The target is a putative pre-16S rRNA nuclease from the Parcubacteria group.

Target sequence: MKYLGIDYGRARIGLAVSDEGGTFAFPLGVINNARGLVEIAKAIADEGAMSLVIGLPQAIEGMDQSLILEIRQFAEGLKDKIGLPVFFENEMLTSKIAEASSKASSDAAAAALILQSFLDRQNRVS

Starting minibinder sequence: PTQFEEDMHEAGLLMEWFERNAPKIQALVDDVQRAGKATPEQRRYLERIGAMMTRLGELLARIAAQ

Predicted structure:
């Protein structure tokens, strides 16, 4: 089953896709947030993704959490419009803040690492 | 952020990706070499991994030129 990985940013969204076996997460590209829903729907159709994974920073008491709320609202919109399962992959808020200061070229690689972390956890054998 | 800083950041992310996946990449390569051929699925994986390696090489070359 294929997953689509999503690194949400206010201006840009990084995309990644898994292989069929859920082993590797590959960078796919970067899209503009303003067209985010339409472009994600297209990526899902083009890649045959069956589930979505969105990076979600862990809340830190005392820090501004507006980005976390924004990501959750975005995920609700995706779930409502697309109807595929949406999973969150936790990430440190400090890492997300550092990514927000980067240009678009790193967003797809960040999405790939988010998705790769999720796949690695799914594939662990206890 | 400068182009150099952006290239360093992306290169770092790609290097982390390769470090995390090194055992799986090696296993994939070993399987293909042992069989003497790649399945269509294995070929797709190798092509995507190769594209990431090329991108990393391009970033490192730009960084070194600065």

All structures and binding outcomes here are computed predictions, and none has been measured.

## Variant 1: His9Thr

His9, on the binder's first helix, hydrogen-bonds to target Ser102 and rests against Ser106. His9Thr gives essentially no change in predicted binding, so the starting design remains the running best.

Thr9 only grazes target Lys103, and binder Glu10 stops packing against target Ser105. The histidine's contacts appear dispensable.

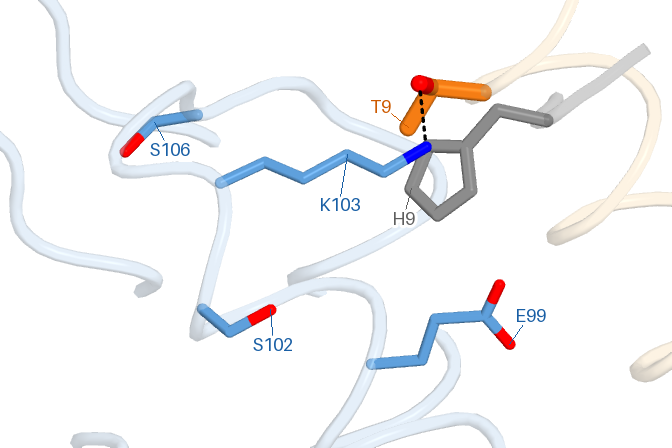
His9Thr, with the old side chain in gray, the new one in orange, and target Glu99, Ser102, Lys103 and Ser106 in blue. Each close-up shows one of several predicted models, with close polar atoms joined by dashes; the text counts only contacts that most of the models share.

## Variant 2: Lys24Arg/Arg44Glu

Binder Lys24 lies against target Thr23 and Phe24, hydrogen-bonds to the Thr23 backbone and forms a salt bridge with Asp120. Arg44, on the binder's second helix, has no steady target contact. With Lys24Arg/Arg44Glu in place, predicted binding stays level, and the pair is not kept.

Arg24 retains the packing and salt bridge, as suits another long, positive side chain, but loses the backbone bond. Glu44 finds no lasting partner, and binder Glu6, His9 and Glu10 shed contacts.

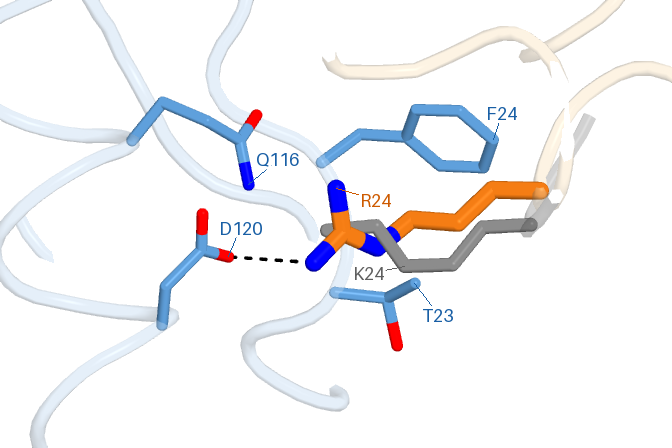
Lys24Arg beside target Thr23, Phe24, Gln116 and Asp120.

## Variant 3: Lys24Tyr/Met52Phe

Aromatic rings replace binder Lys24, the partner of target Asp120, and binder Met52, which touches Pro27 on a target strand. Predicted target engagement is reduced relative to the running best.

The variant cannot be placed confidently on the target, so its contacts are unknown. Losing the salt bridge or crowding Pro27 could be responsible, but the two effects cannot be separated.

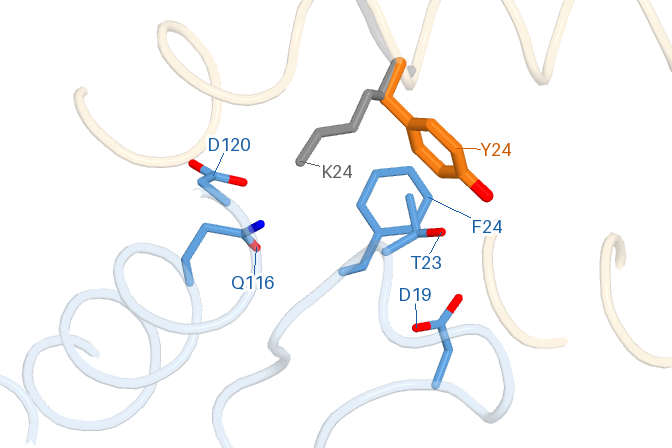
Lys24Tyr, overlaid on the earlier design's pose, near target Thr23, Phe24 and Asp120.

## Variant 4: Asn21His

Binder Asn21 sits against target Phe24 and Gln116 and hydrogen-bonds to the latter. The effect of Asn21His on predicted binding, judged against the running best, is a reduction.

No reliable binding arrangement emerges. A compact amide may fit between the target's loop and helix in a way that the larger imidazole ring cannot.

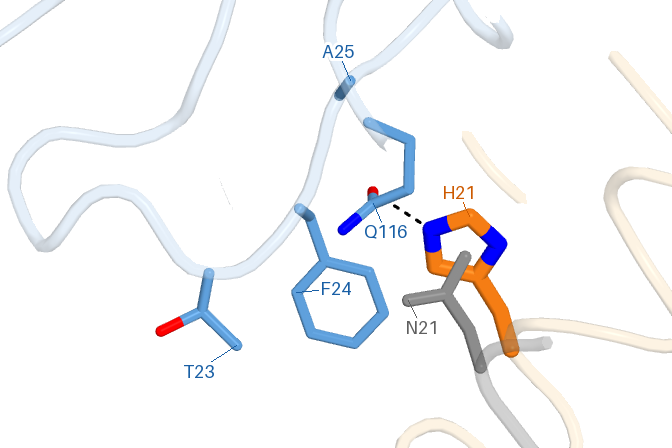
Asn21His with target Thr23, Phe24, Ala25 and Gln116.

## Variant 5: Trp17Met/Leu28Met

Binder Trp17 spans target Phe24, Ala25, Phe26, Ala112 and Leu113 and hydrogen-bonds to the Ala25 backbone. Binder Leu28 touches target Phe24. For the Trp17Met/Leu28Met variant, the predicted strength of binding shrinks.

The modelled complex is too uncertain to read. Methionine has neither tryptophan's broad face nor its ring NH, which makes position 17 the likelier cause, though Leu28Met may contribute.

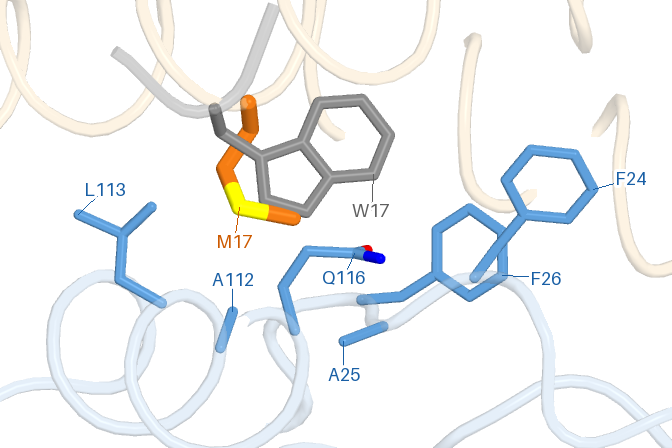
Trp17Met among target Phe24, Ala25, Phe26, Ala112 and Leu113.

## Variant 6: Arg20Ser/Ile49Arg

Binder Arg20 touches and hydrogen-bonds to target Ser117, while binder Ile49 leans on target Phe24. As a variant of the running best, Arg20Ser/Ile49Arg is predicted to be a weaker binder.

Its position on the target is unresolved. A long, charged arginine could disrupt the nonpolar packing around Phe24, although a cost from the serine cannot be excluded.

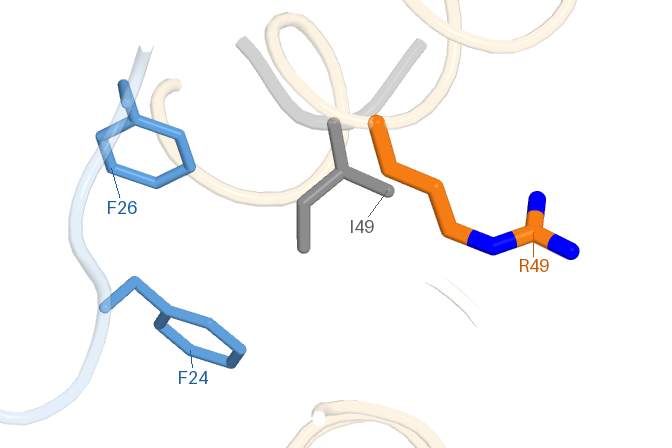
Ile49Arg, overlaid on the earlier design's pose, with target Phe24 and Phe26.

## Variant 7: Trp17Tyr/Met52Leu

This pair changes binder Trp17, which bonds to the target's Ala25 backbone amid nonpolar side chains, and binder Met52, the neighbor of target Pro27. Trp17Tyr/Met52Leu yields a worse predicted binder.

There is no dependable pose to inspect. Tyrosine is aromatic, but it is smaller than tryptophan and places its hydrogen-bond donor differently. Both replacements of Trp17 suggest that the indole matters, though neither is tested alone.

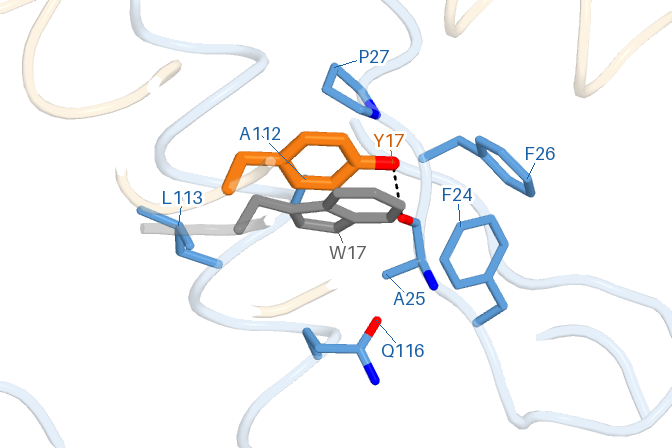
Trp17Tyr with target Phe24, Ala25, Phe26, Pro27 and Leu113.

## Variant 8: Leu28Phe

Binder Leu28 meets Phe24 in the target's loop. With Leu28Phe in place, computed binding stays level, and the starting design is still the running best.

Phe28 makes no sustained target contact, and binder Ile49 loses touch with target Phe24. Putting one aromatic ring near another does not ensure that they stack.

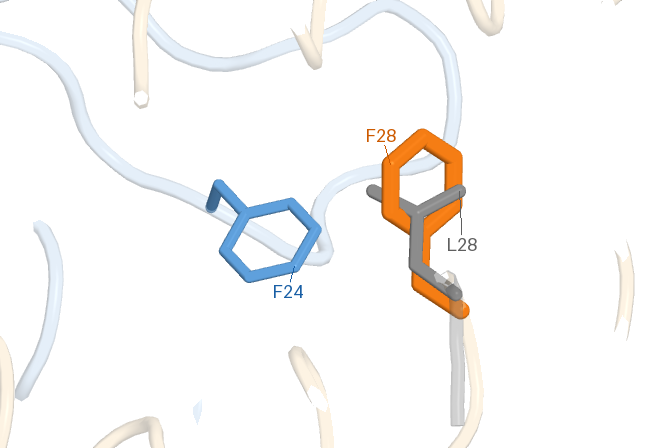
Leu28Phe and target Phe24.

## Variant 9: Arg20Ile

Binder Arg20, the hydrogen-bond partner of target Ser117, now changes alone. Predicted target engagement is greatly improved, and Arg20Ile is carried into a new running best.

Ile20 only brushes Leu113, Gln116 and Asp120 on a target helix, and binder His9 loses its bond to target Ser102. These contacts do not explain so large a gain. One possibility is that a compact nonpolar residue suits the border of the hydrophobic patch better than a flexible charge that must shed water.

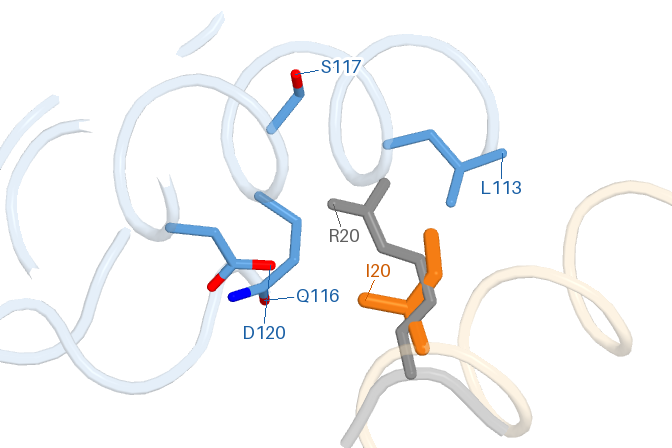
Arg20Ile facing target Leu113, Gln116, Ser117 and Asp120.

## Variant 10: Met52Ser

Binder Met52 still rests on target Pro27. Judged against the new running best, the effect of Met52Ser is a reduction in predicted binding.

Ser52 scarcely reaches the proline. Binder Asn21 also loses its hydrogen bond to target Gln116, and binder Tyr45 comes away from target Phe24. Methionine's nonpolar reach probably helps seat the wider interface.

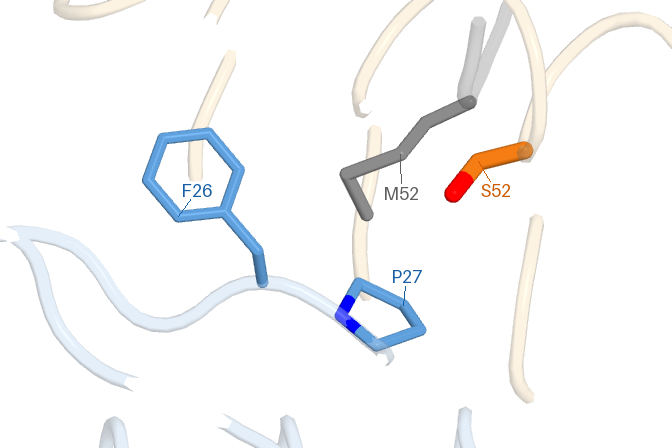
Met52Ser next to target Phe26 and Pro27.

## Variant 11: Ile49Val

Binder Ile49 presses against target Phe24, and valine shortens it by a single carbon. For this variant, the expected strength of binding shrinks sharply.

No trustworthy pose shows why. Together with the earlier arginine variant, the result suggests that this position needs a nonpolar side chain large enough to fill its space.

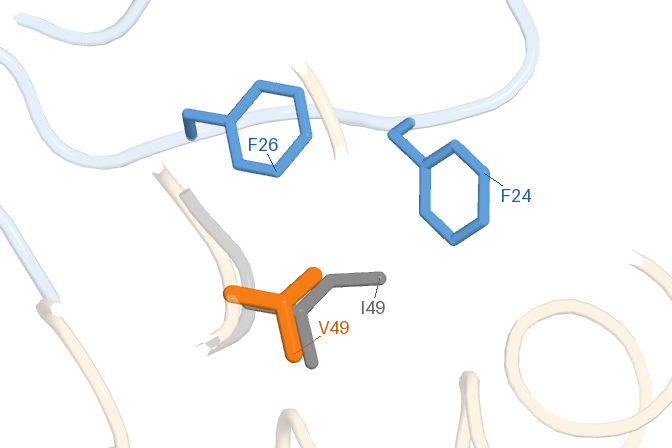
Ile49Val beside target Phe24 and Phe26.

## Variant 12: His9Thr/Glu41Leu

In the running best, binder His9 hydrogen-bonds to target Glu99, and binder Glu41 sits near the similarly negative target Asp19. His9Thr/Glu41Leu is predicted to be a stronger binder, and both substitutions are kept.

Thr9 settles against target Ala100, while Leu41 has no steady partner. Binder Glu16 gains packing and a hydrogen bond with target Thr94, and binder Pro1 leaves target Lys103. Relief of charge repulsion is a plausible explanation, since His9Thr alone is neutral in the starting design. That background differs, however, so the credit stays with the pair.

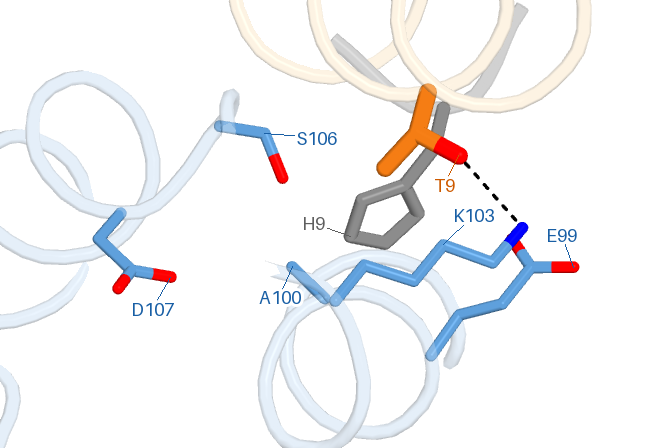
His9Thr with target Glu99, Ala100, Lys103 and Ser106.

## Variant 13: Tyr45Gln

Binder Tyr45 hydrogen-bonds to target Asp19 and lies against Asp19, Phe24 and Phe26. Tyr45Gln gives a far better predicted binder and joins the running best.

Gln45 gives up Phe26 but keeps the hydrogen bond and the other packing. Binder Lys24 and Leu28 recover contacts with target Thr23 and Phe24, respectively, and binder Leu41 now reaches target Asp19. The slimmer side chain may let both helices settle closer to the target's loop.

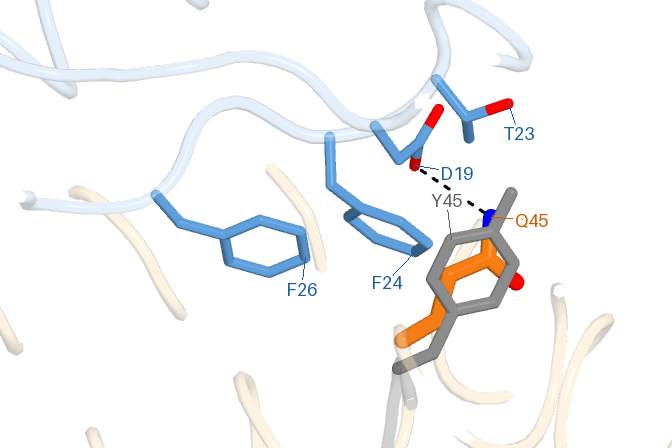
Tyr45Gln among target Asp19, Thr23, Phe24 and Phe26.

## Variant 14: Leu28Phe

Binder Leu28 touches target Phe24 in the current running best, as it does in the starting design. With Leu28Phe in place, predicted binding falls, so leucine stays.

Phe28 again finds no stable contact. Binder Lys24 also loses its packing with target Thr23, as does binder Leu41 with target Asp19. Bulk that is tolerated in the starting design may obstruct a closer fit here.

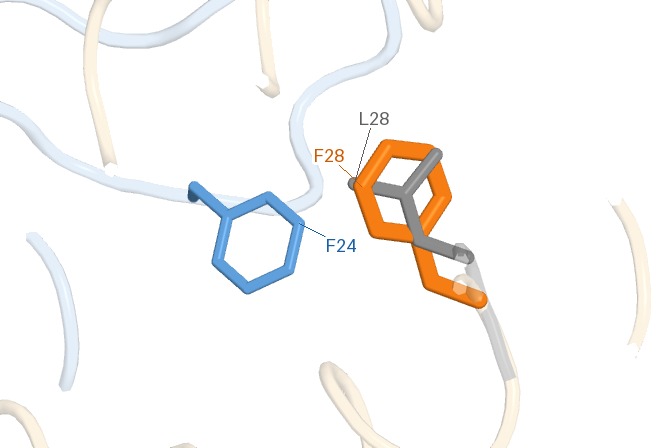
Leu28Phe near target Phe24.

## Variant 15: Leu13Ile

Binder Leu13 nestles among the target's helical residues Ile97, Ser106, Ala109, Ala110 and Leu113. The effect of Leu13Ile on modelled binding is a reduction from the running best.

Ile13 no longer reaches Ile97 or Ser106, although binder Trp17 gains contact with target Ala25 and Ala112. The two isomers are similarly hydrophobic, so shape is the likely issue: isoleucine branches closer to the backbone.

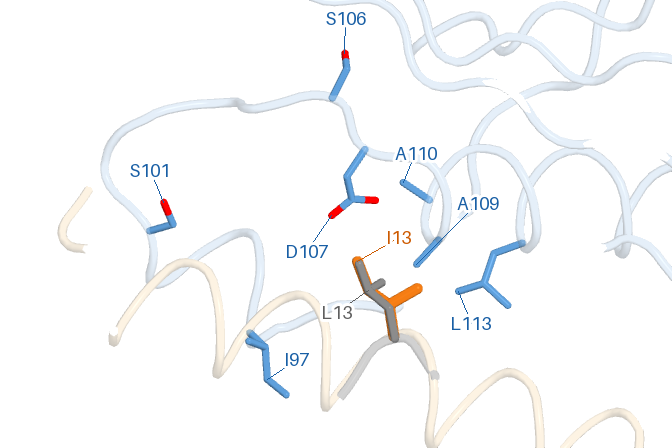
Leu13Ile with target Ile97, Ser106, Ala109, Ala110 and Leu113.

## Variant 16: Glu10His

Binder Glu10 lies against target Ser106. For the Glu10His variant, the predicted strength of binding holds steady, and the substitution is not kept.

His10 touches target Asp107 instead, and binder Trp17 picks up target Ala25. This polar edge seems to accept either residue.

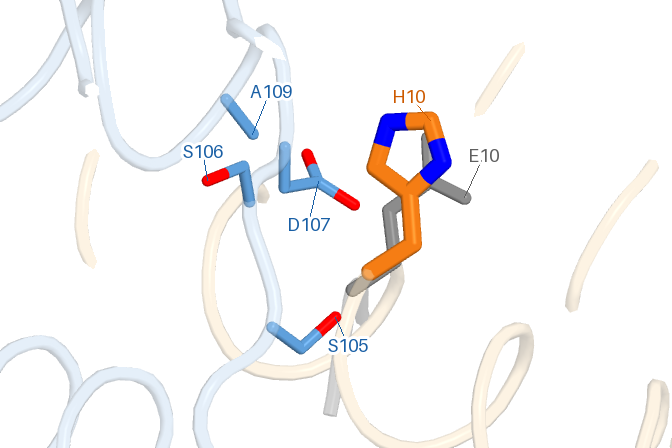
Glu10His near target Ser105, Ser106, Asp107 and Ala109.

## The final design and what the target favors

The overall best carries His9Thr/Arg20Ile/Glu41Leu/Tyr45Gln. It is predicted to bind far better than the starting design, with a confidently modelled interface.

Final sequence: PTQFEEDMTEAGLLMEWFEINAPKIQALVDDVQRAGKATPLQRRQLERIGAMMTRLGELLARIAAQ

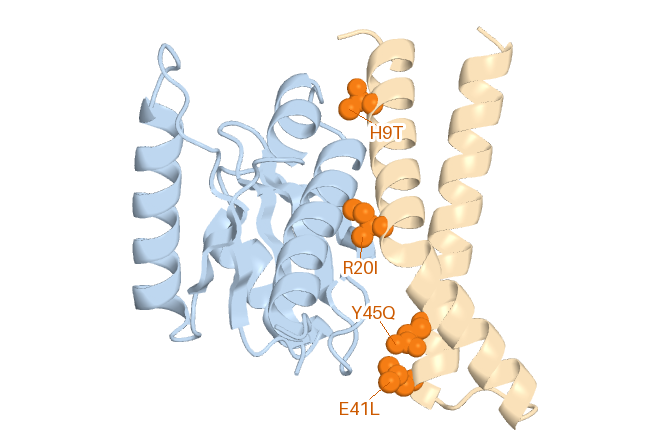
The whole final complex, with the target in pale blue, the binder in pale orange and the side chains changed from the start as orange spheres.

The predictions favor a binder that covers the target's nonpolar surface from Phe24, Phe26 and Pro27 across to Ala109 and Leu113. On the binder's first helix, this means leucine at 13, tryptophan at 17 with its bond to the target's Ala25 backbone, and aliphatic support from Leu14, Ile25 and Leu28. On the second, it means the full nonpolar reach of Ile49 and Met52.

Around that center, they favor compact amides: binder Asn21 for target Gln116, and binder Gln45 for target Asp19. Positive binder residues at 24, 44 and 48 pair with target Asp120, Glu20 and Glu47, respectively, though no variant isolates these bridges. Isoleucine is preferred to arginine at binder position 20, and an uncharged residue probably suits position 41. Positions 9 and 10 appear tolerant.

The predictions argue against shortening binder residues 49 or 52, moving the branch at 13, or placing rings at 21 or, in the final design, 28. With less certainty, they also discourage replacing Trp17, putting a charge at 49, or setting an acidic side chain beside target Asp19.